Biochemist: Which surface of the target, the Bacillaceae UPF0738 protein EM808_03440, does this 89-residue minibinder cover?

The target sequence is: MTEKLQILNAEIAETKVILKVDESYPVSQLTPKGQILVDSDSFAFIYIAEKEDEYIYIVLHKDIWPSIKEGLAANLKLYISNGNDNLELIDWKEEMEYLIDNIEGNGNYGEEMEQAVTSVFSK

The starting binder is: GPQLVEAEFKSELLPSNLLVIAIAFVDDDGEVGIVAVRIYIDRPGEPPKFPVGKFVVDVDELVENKEEAQELAKKKAEELIEKVKDRFN

A model of the two together, with the target as the first chain:
């Protein structure tokens, strides 16, 4: 069974974007890979990480996109946290900016996904 | 550790100037959680530069080897392409 890591909420704290996960999740065991993919059907971006011998798919669902937009605009670093351990998700800004630019005005991703991305990330 | 397994091909469902790179994300035990699908304009003599589409397909399947992972990646990419092909004309 593949592991998808759900984000409970996102907030701006101490000039960082903090993605909160369950307090029991072993955040310190993750290795961020710096790759983000588009899941149009789920209205999500997927940040790729590894834990030991498996991929972990960190789901950046639409509900947290306003915090993501704020972090991009302020050039903040992105962290995942279980309340005890924090881990920086590297290369996230470059990946997100590329994807947002690629999706806006681009029907290839489907009208609903394009509109969802534009409604949050457009100026 | 986990591996990325790529299948590069041209789909009969897309214009002939488009190149597909499908990437299976394979855990060490052979479980595949996603296939990434990147569609590029195929320009001879140039490496792929900017995808015209970059998608993910959810998968929950086991593969026993690289060849099975490549076949799975291509299969899932073609399934996605069937859904989105009219957007690329």
């Amino acid at each position: 069974m593949t592991e998808k890591l759900q984000i409970l909420n996102a907030e701006i704290a101490e000039t960082k974007v903090i993605l909160k996960v369950d307090e029991s999740y072993p955040v310190s065991q993750l290795t961020p890979k710096g790759q983000i993919l588009v899941d149009s059907d789920s209205f999500a971006f997927i940040y790729i990480a590894e834990k030991e011998d498996e991929y972990i798919y960190i789901v950046l669902h639409k509900d947290i996109w306003p915090s993501i937009k704020e972090g991009l605009a302020a050039n903040l670093k992105l962290y995942i946290s279980n309340g005890n351990d924090n881990l920086e998700l590297i290369d996230w800004k470059e990946e997100m900016e590329y994807l947002i630019d690629n999706i806006e005005g681009n029907g290839n991703y489907g009208e609903e996904m394009e509109q969802a991305v534009t409604s949050v990330f457009s100026k | 550790g986990p591996q990325l397994v790529e299948a590069e091909f041209k789909s009969e469902l897309l214009p002939s100037n488009l190149l597909v790179i499908a990437i299976a994300f394979v855990d060490d035990d052979g479980e595949v959680g996603i296939v990434a699908v990147r569609i590029y304009i195929d320009r001879p003599g140039e490496p792929p530069k900017f995808p015209v589409g970059k998608f993910v397909v959810d998968v929950d399947e086991l593969v026993e080897n690289k060849e099975e992972a490549q076949e799975l990646a291509k299969k899932k990419a073609e399934e996605l392409i069937e859904k989105v092909k009219d957007r690329f004309n």

Structural biologist: It covers strands bearing hydrophobic and acidic side chains, along with neighboring loops and helices. Every structure and effect here is predicted, and none rests on a binding measurement.

Biochemist: What does p.Arg87Gly do in the binder's helix?

Structural biologist: Arg87 rests against target Gly107, Asn108 and Gly110, hydrogen-bonding to the Asn108 backbone. The mutation is a predicted loss. No reliable binding pose emerges, perhaps because glycine removes those contacts and loosens the helix.

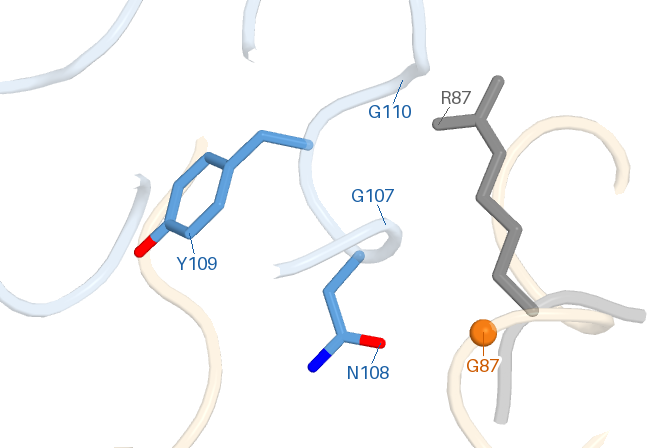
The p.Arg87Gly site beside target Gly107 to Gly110, with the old side chain gray, the new residue orange and target residues blue. These views use one predicted model apiece and draw its polar contacts as dashes; only those that persist from model to model count as bonds in the text.

Biochemist: And p.Leu4Gln + p.Asp28Gly?

Structural biologist: Leu4, in the first strand, touches target Tyr55, while loop residue Asp28 lies against target Asp53. The pair brings a large predicted gain and becomes the parent sequence for subsequent rounds. Gln4 hydrogen-bonds to target Gln35, and Gly28 keeps a backbone bond to Asp53. Relief of charge repulsion is plausible, though neither mutation is isolated.

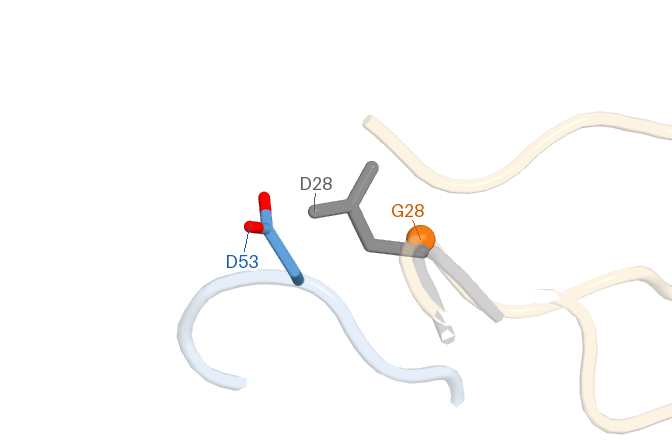
The p.Asp28Gly site beside target Asp53.

Biochemist: What about p.Pro2Asn + p.Gln3Tyr?

Structural biologist: Pro2 nestles against target Glu50, Asp53 and Tyr55, and Gln3 grazes that tyrosine. The modelled interaction gets much weaker. Asn2 loses Glu50, Tyr3 adds no real contact, and binder Phe25 loses target Gln35 and Tyr57. Proline's rigidity may help seat this end.

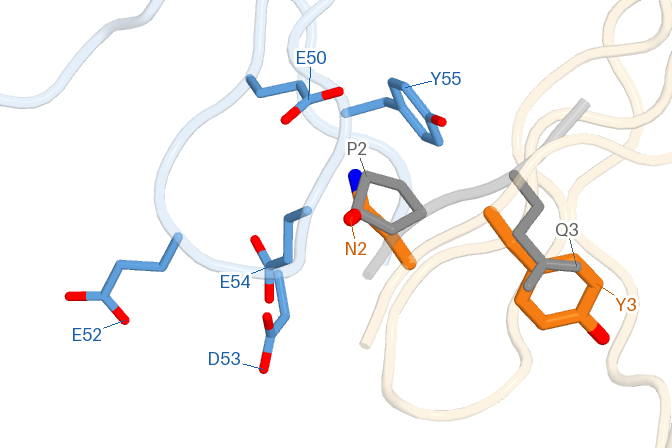
The p.Pro2Asn + p.Gln3Tyr sites near target Glu50, Asp53 and Tyr55.

Biochemist: How does p.Pro2Tyr + p.Val26Phe + p.Asp27Val fare?

Structural biologist: Pro2 has those same partners. In the second strand, Val26 skims target Tyr55, while Asp27 bonds to its backbone and touches target Glu54. This is expected to be a much weaker binder. It has no dependable pose, possibly through crowding or the lost hydrogen bond.

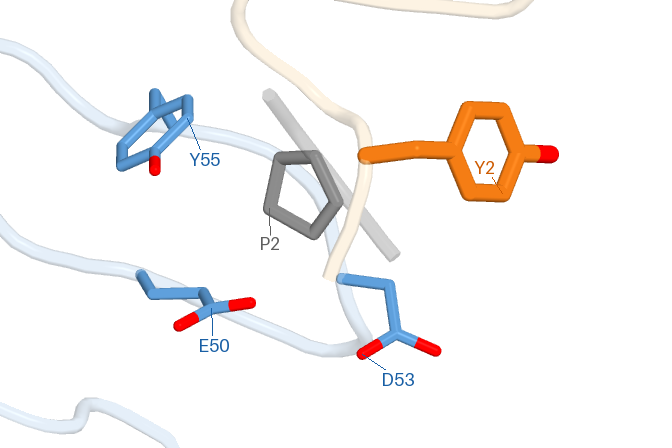
The p.Pro2Tyr site with target Glu50, Asp53 and Tyr55.

Biochemist: And p.Pro2Asn + p.Gln4Leu + p.Ile34Glu?

Structural biologist: Besides the proline, this replaces Gln4, bonded to target Gln35, and third-strand Ile34, which leans on target Tyr57. It is expected to hurt badly. The binder's placement becomes uncertain; putting charge into a hydrophobic contact could contribute.

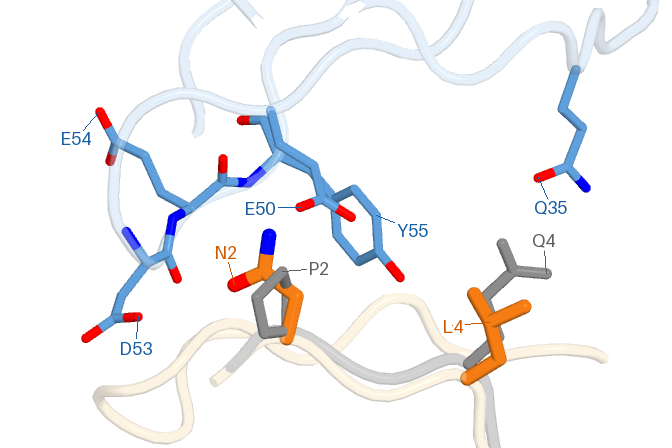
The p.Pro2Asn + p.Gln4Leu sites, overlaid on the parent's pose, near target Gln35, Glu50 and Tyr55.

Biochemist: What happens with p.Gly33Met?

Structural biologist: Gly33, in the third strand, only brushes target Thr2 and Tyr57. The predicted loss is large. Methionine reaches target Glu3, but binder Glu31 loses target Met1 and binder Phe25 loses Tyr57, suggesting that the bulk displaces neighboring contacts.

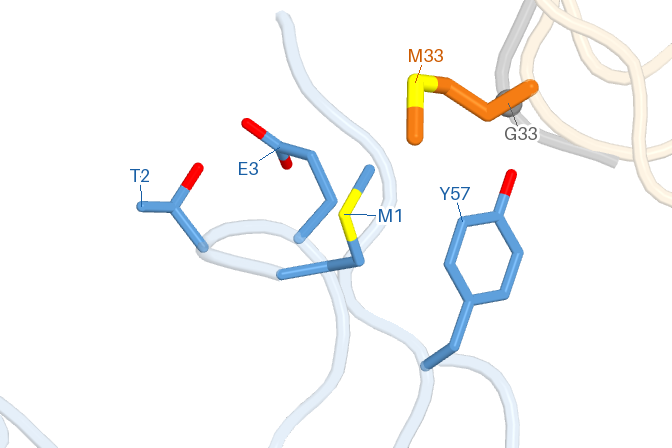
The p.Gly33Met site with target Met1, Thr2, Glu3 and Tyr57.

Biochemist: And p.Phe25Ile?

Structural biologist: From the second strand, Phe25 contacts target Gln35, Leu37, Ile48, Tyr55 and Tyr57. The modelled interaction weakens sharply, and no convincing complex forms. Isoleucine probably cannot span this patch as a broad aromatic ring does.

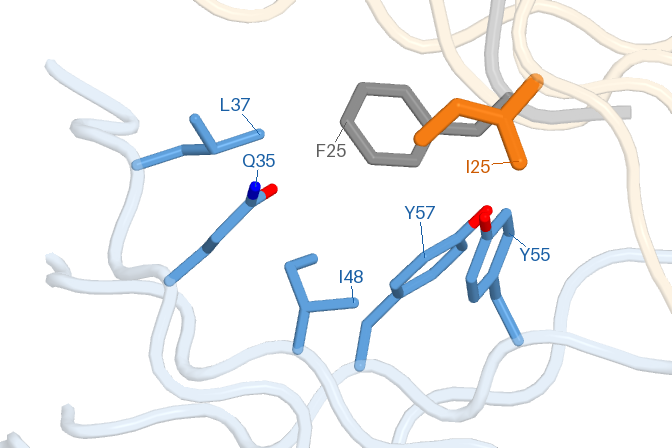
The p.Phe25Ile site among target Leu37, Ile48, Tyr55 and Tyr57.

Biochemist: What does p.Asp27Asn do?

Structural biologist: Asp27 bonds to the target's Tyr55 backbone while lying against the target's Glu54. The mutation is expected to help and joins the parent sequence. Asparagine keeps both contacts with nearly the same shape, so the likely benefit is removing repulsion between acids.

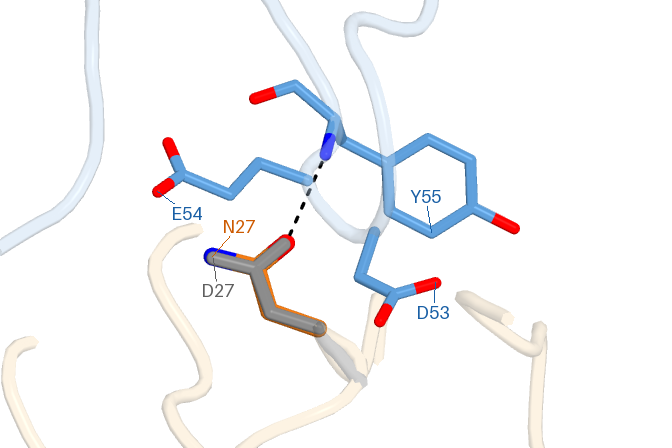
The p.Asp27Asn site beside target Asp53, Glu54 and Tyr55.

Biochemist: And p.Lys54Gln, in the binder's fourth strand?

Structural biologist: Lys54 touches target Val38, Leu99 and Tyr109, its backbone bonding to that tyrosine. This is a predicted gain and is carried forward. Glutamine gives up Leu99 but hydrogen-bonds to Tyr109, while its backbone bonds to target Ser40. A shorter, neutral polar group seems to fit better.

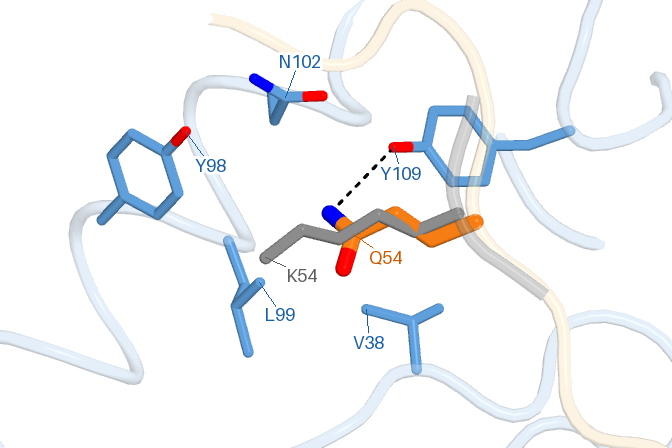
The p.Lys54Gln site with target Val38, Leu99 and Tyr109.

Biochemist: How about p.Phe55Tyr + p.Val56Met?

Structural biologist: Along that strand, Phe55 meets target Ser40, and Val56 meets target Leu37, Asp39 and Ile46. Predicted binding is essentially unchanged, so the parent sequence stays. Methionine keeps valine's partners, and the new tyrosine bonds to the target's Asn108 backbone, perhaps offset by hydrogen bonds lost elsewhere.

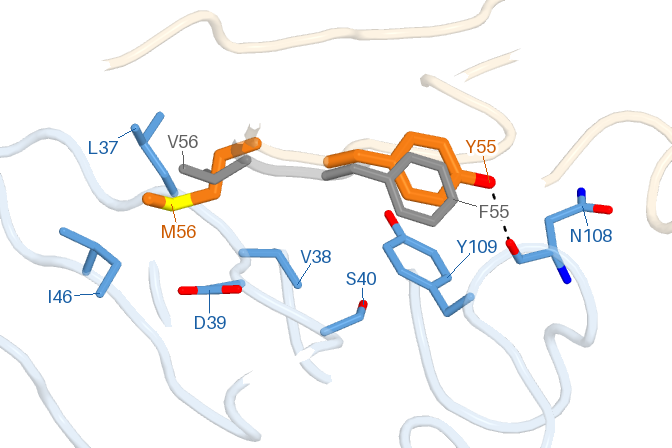
The p.Phe55Tyr + p.Val56Met sites near target Leu37, Ser40, Ile46 and Asn108.

Biochemist: And p.Gly1Ser + p.Gln54Glu + p.Val56Leu?

Structural biologist: Gly1 hardly reaches target Asp53; Gln54 engages target Val38, Ser40 and Tyr109; Val56 sits as before. The modelled interaction gets stronger, and all three enter the parent sequence. Ser1 stays peripheral. Binder Glu54 loses the hydrogen bond to Tyr109 but adds one to the Val38 backbone and touches target Leu37, which Leu56 relinquishes while keeping Asp39 and Ile46. The strand may sit better, but no single mutation can take the credit.

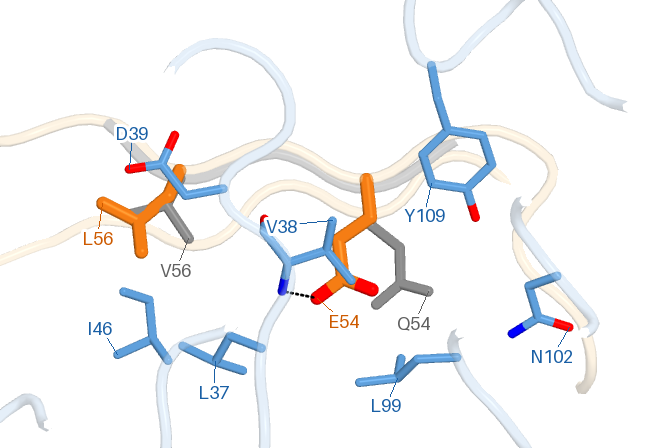
The p.Gln54Glu + p.Val56Leu sites with target Leu37, Val38, Ile46 and Tyr109.

Biochemist: What comes of p.Asn27His + p.Asp60Pro?

Structural biologist: Asn27 contacts the target's Glu54 and Tyr55 backbone, and loop residue Asp60 grazes target Met1. The prediction is about level, so neither mutation is kept. Pro60 has no lasting contact, while His27 hydrogen-bonds to target Tyr57 instead of Tyr55, possibly an even trade.

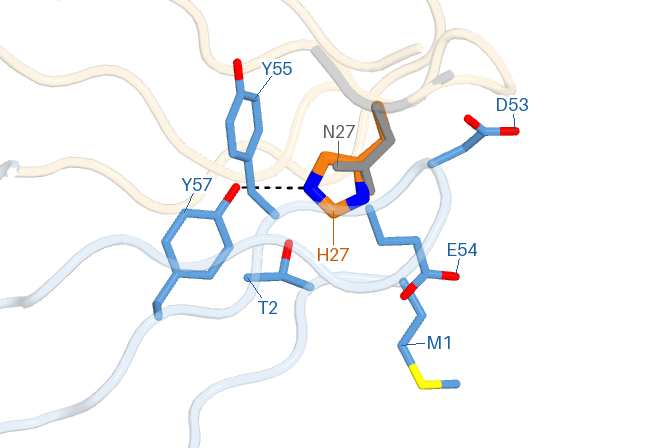
The p.Asn27His site near target Glu54, Tyr55 and Tyr57.

Biochemist: And p.Gly53Leu?

Structural biologist: Gly53, in the fourth strand, scarcely meets target Tyr109. Leucine is expected to hurt. It contacts target Asn108 and Tyr109, but hydrogen bonds from binder Pro51 to Tyr109 and binder Glu54 to target Val38 disappear. The side chain may shift the strand.

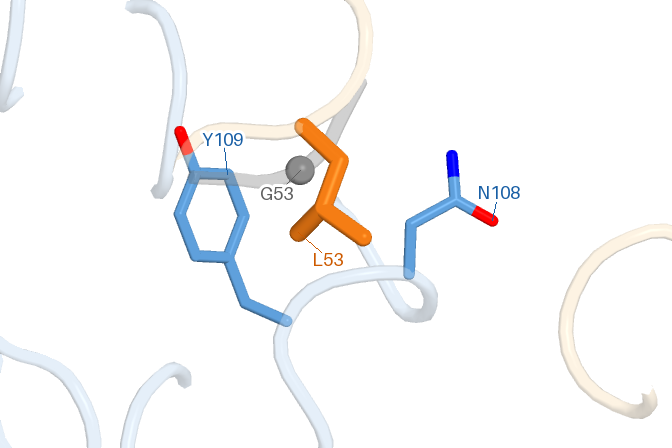
The p.Gly53Leu site beside target Asn108 and Tyr109.

Biochemist: What about p.Val52Tyr + p.Phe55Leu?

Structural biologist: Val52 bonds through its backbone to target Asn106 and Asn108, and Phe55 now touches target Ser40 and Tyr109. A weaker binder is expected. Tyr52 keeps those bonds and leans on Asn108, but Leu55 makes only glancing contact, so losing the ring there may matter.

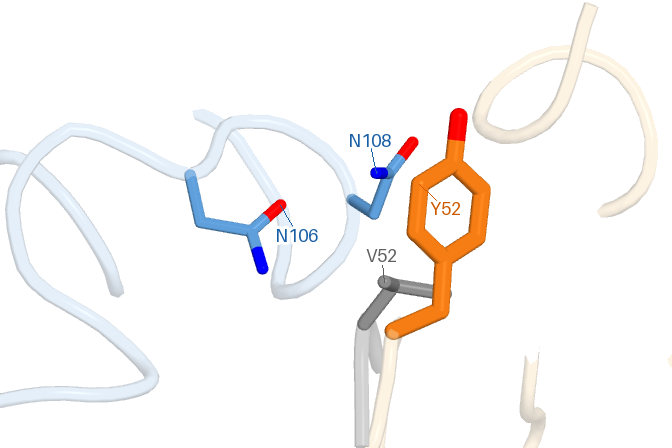
The p.Val52Tyr site with target Asn106 and Asn108.

Biochemist: And p.Leu56Gln?

Structural biologist: Leu56 lies against target Asp39 and Ile46. This round gives a predicted loss. Glutamine keeps Asp39 but loses Ile46, presumably because an amide is a poor partner for a hydrocarbon side chain.

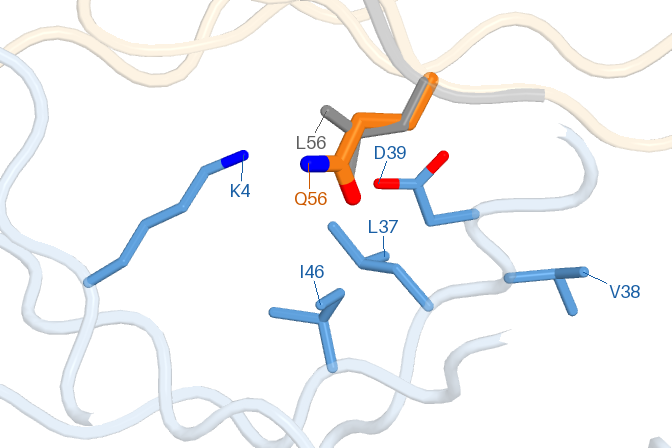
The p.Leu56Gln site near target Leu37, Asp39 and Ile46.

Biochemist: How does p.Gly53Asn fare?

Structural biologist: The parent's glycine again just brushes target Tyr109. The modelled interaction gets far weaker. Asparagine hydrogen-bonds to target Ser40 and the Asn108 backbone, yet binder Val52 loses its backbone bonds to target Asn106 and Asn108. As with leucine, new contacts apparently cost existing ones.

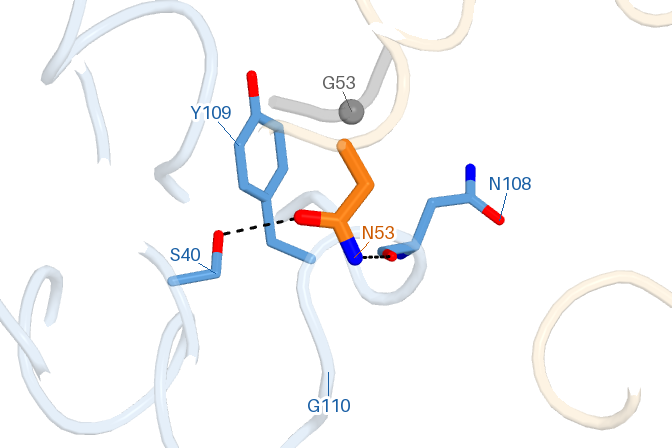
The p.Gly53Asn site with target Ser40, Asn108 and Tyr109.

Biochemist: And p.Glu54Ile + p.Phe55Gln?

Structural biologist: Binder Glu54 engages target Leu37, Val38, Ser40 and Tyr109, sharing Ser40 and Tyr109 with binder Phe55. A large loss is predicted. Ile54 retains only Tyr109, and Gln55 hardly reaches the target, which probably loosens the strand's hold.

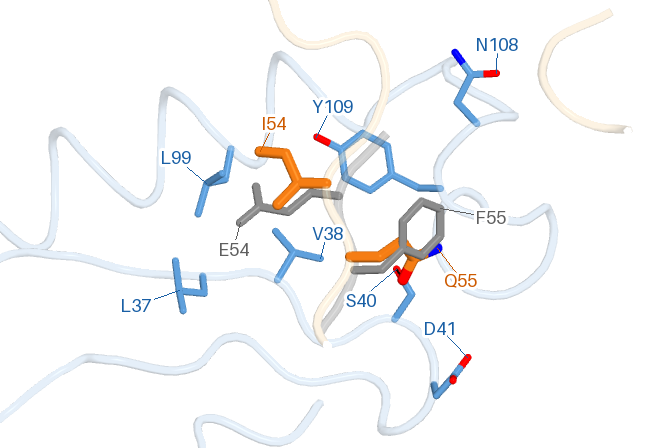
The p.Glu54Ile + p.Phe55Gln sites near target Leu37, Val38, Ser40 and Tyr109.

Biochemist: What does p.Glu54Ile do alone?

Structural biologist: The glutamate's contacts include a hydrogen bond to the target's Val38 backbone. Replacing it is expected to hurt. Isoleucine touches target Val38, Asn102 and Tyr109 but cannot make that side-chain bond, a likely cost. The pair's larger loss suggests that Phe55 also contributes.

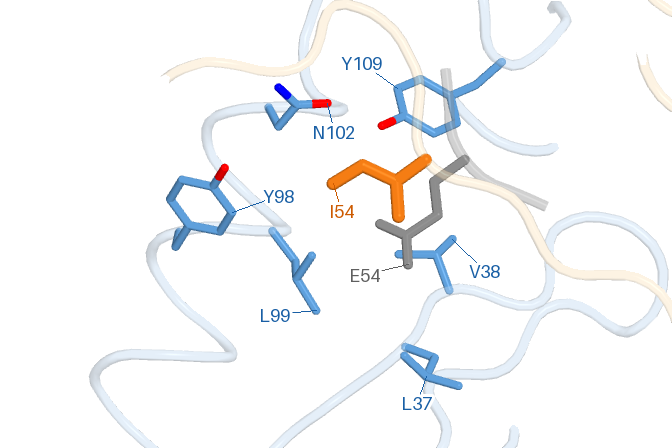
The p.Glu54Ile site with target Val38, Asn102 and Tyr109.

Biochemist: Which design ranks highest overall?

Structural biologist: The one carrying p.Gly1Ser + p.Leu4Gln + p.Asp27Asn + p.Asp28Gly + p.Lys54Glu + p.Val56Leu. Its interface is modelled with confidence, and it is expected to be a much stronger binder than the start.

Its sequence is: SPQQVEAEFKSELLPSNLLVIAIAFVNGDGEVGIVAVRIYIDRPGEPPKFPVGEFLVDVDELVENKEEAQELAKKKAEELIEKVKDRFN

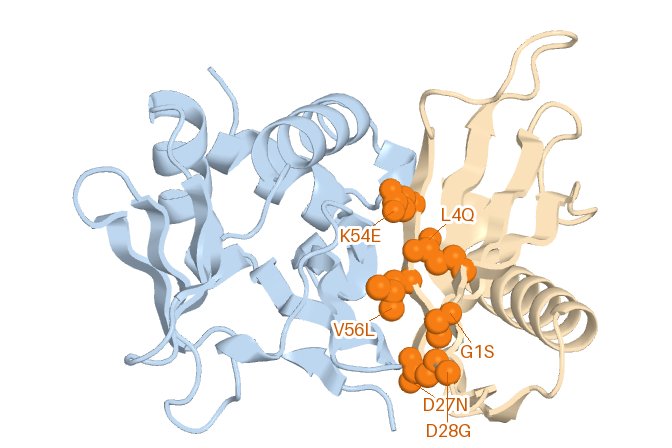
The whole final complex, with the target pale blue, the binder pale orange and side chains that differ from the start as orange spheres.

Biochemist: So what does this target want from a binder?

Structural biologist: The predictions favor an aromatic ring at binder position 25, covering target Leu37, Ile48, Tyr55 and Tyr57. Facing the target's Asp53 and Glu54, they favor uncharged residues: a hydrogen-bonding one at 27 and, less certainly, glycine at 28. Along the binder's fourth strand, they prefer glutamine or glutamate at 54, an aromatic at 55 and a hydrophobic side chain at 56.

They also favor keeping binder Arg87 and probably Pro2, although the proline changes only alongside other residues. They argue against side chains at binder Gly33 and Gly53, where each replacement tried adds contacts of its own but costs its neighbors theirs.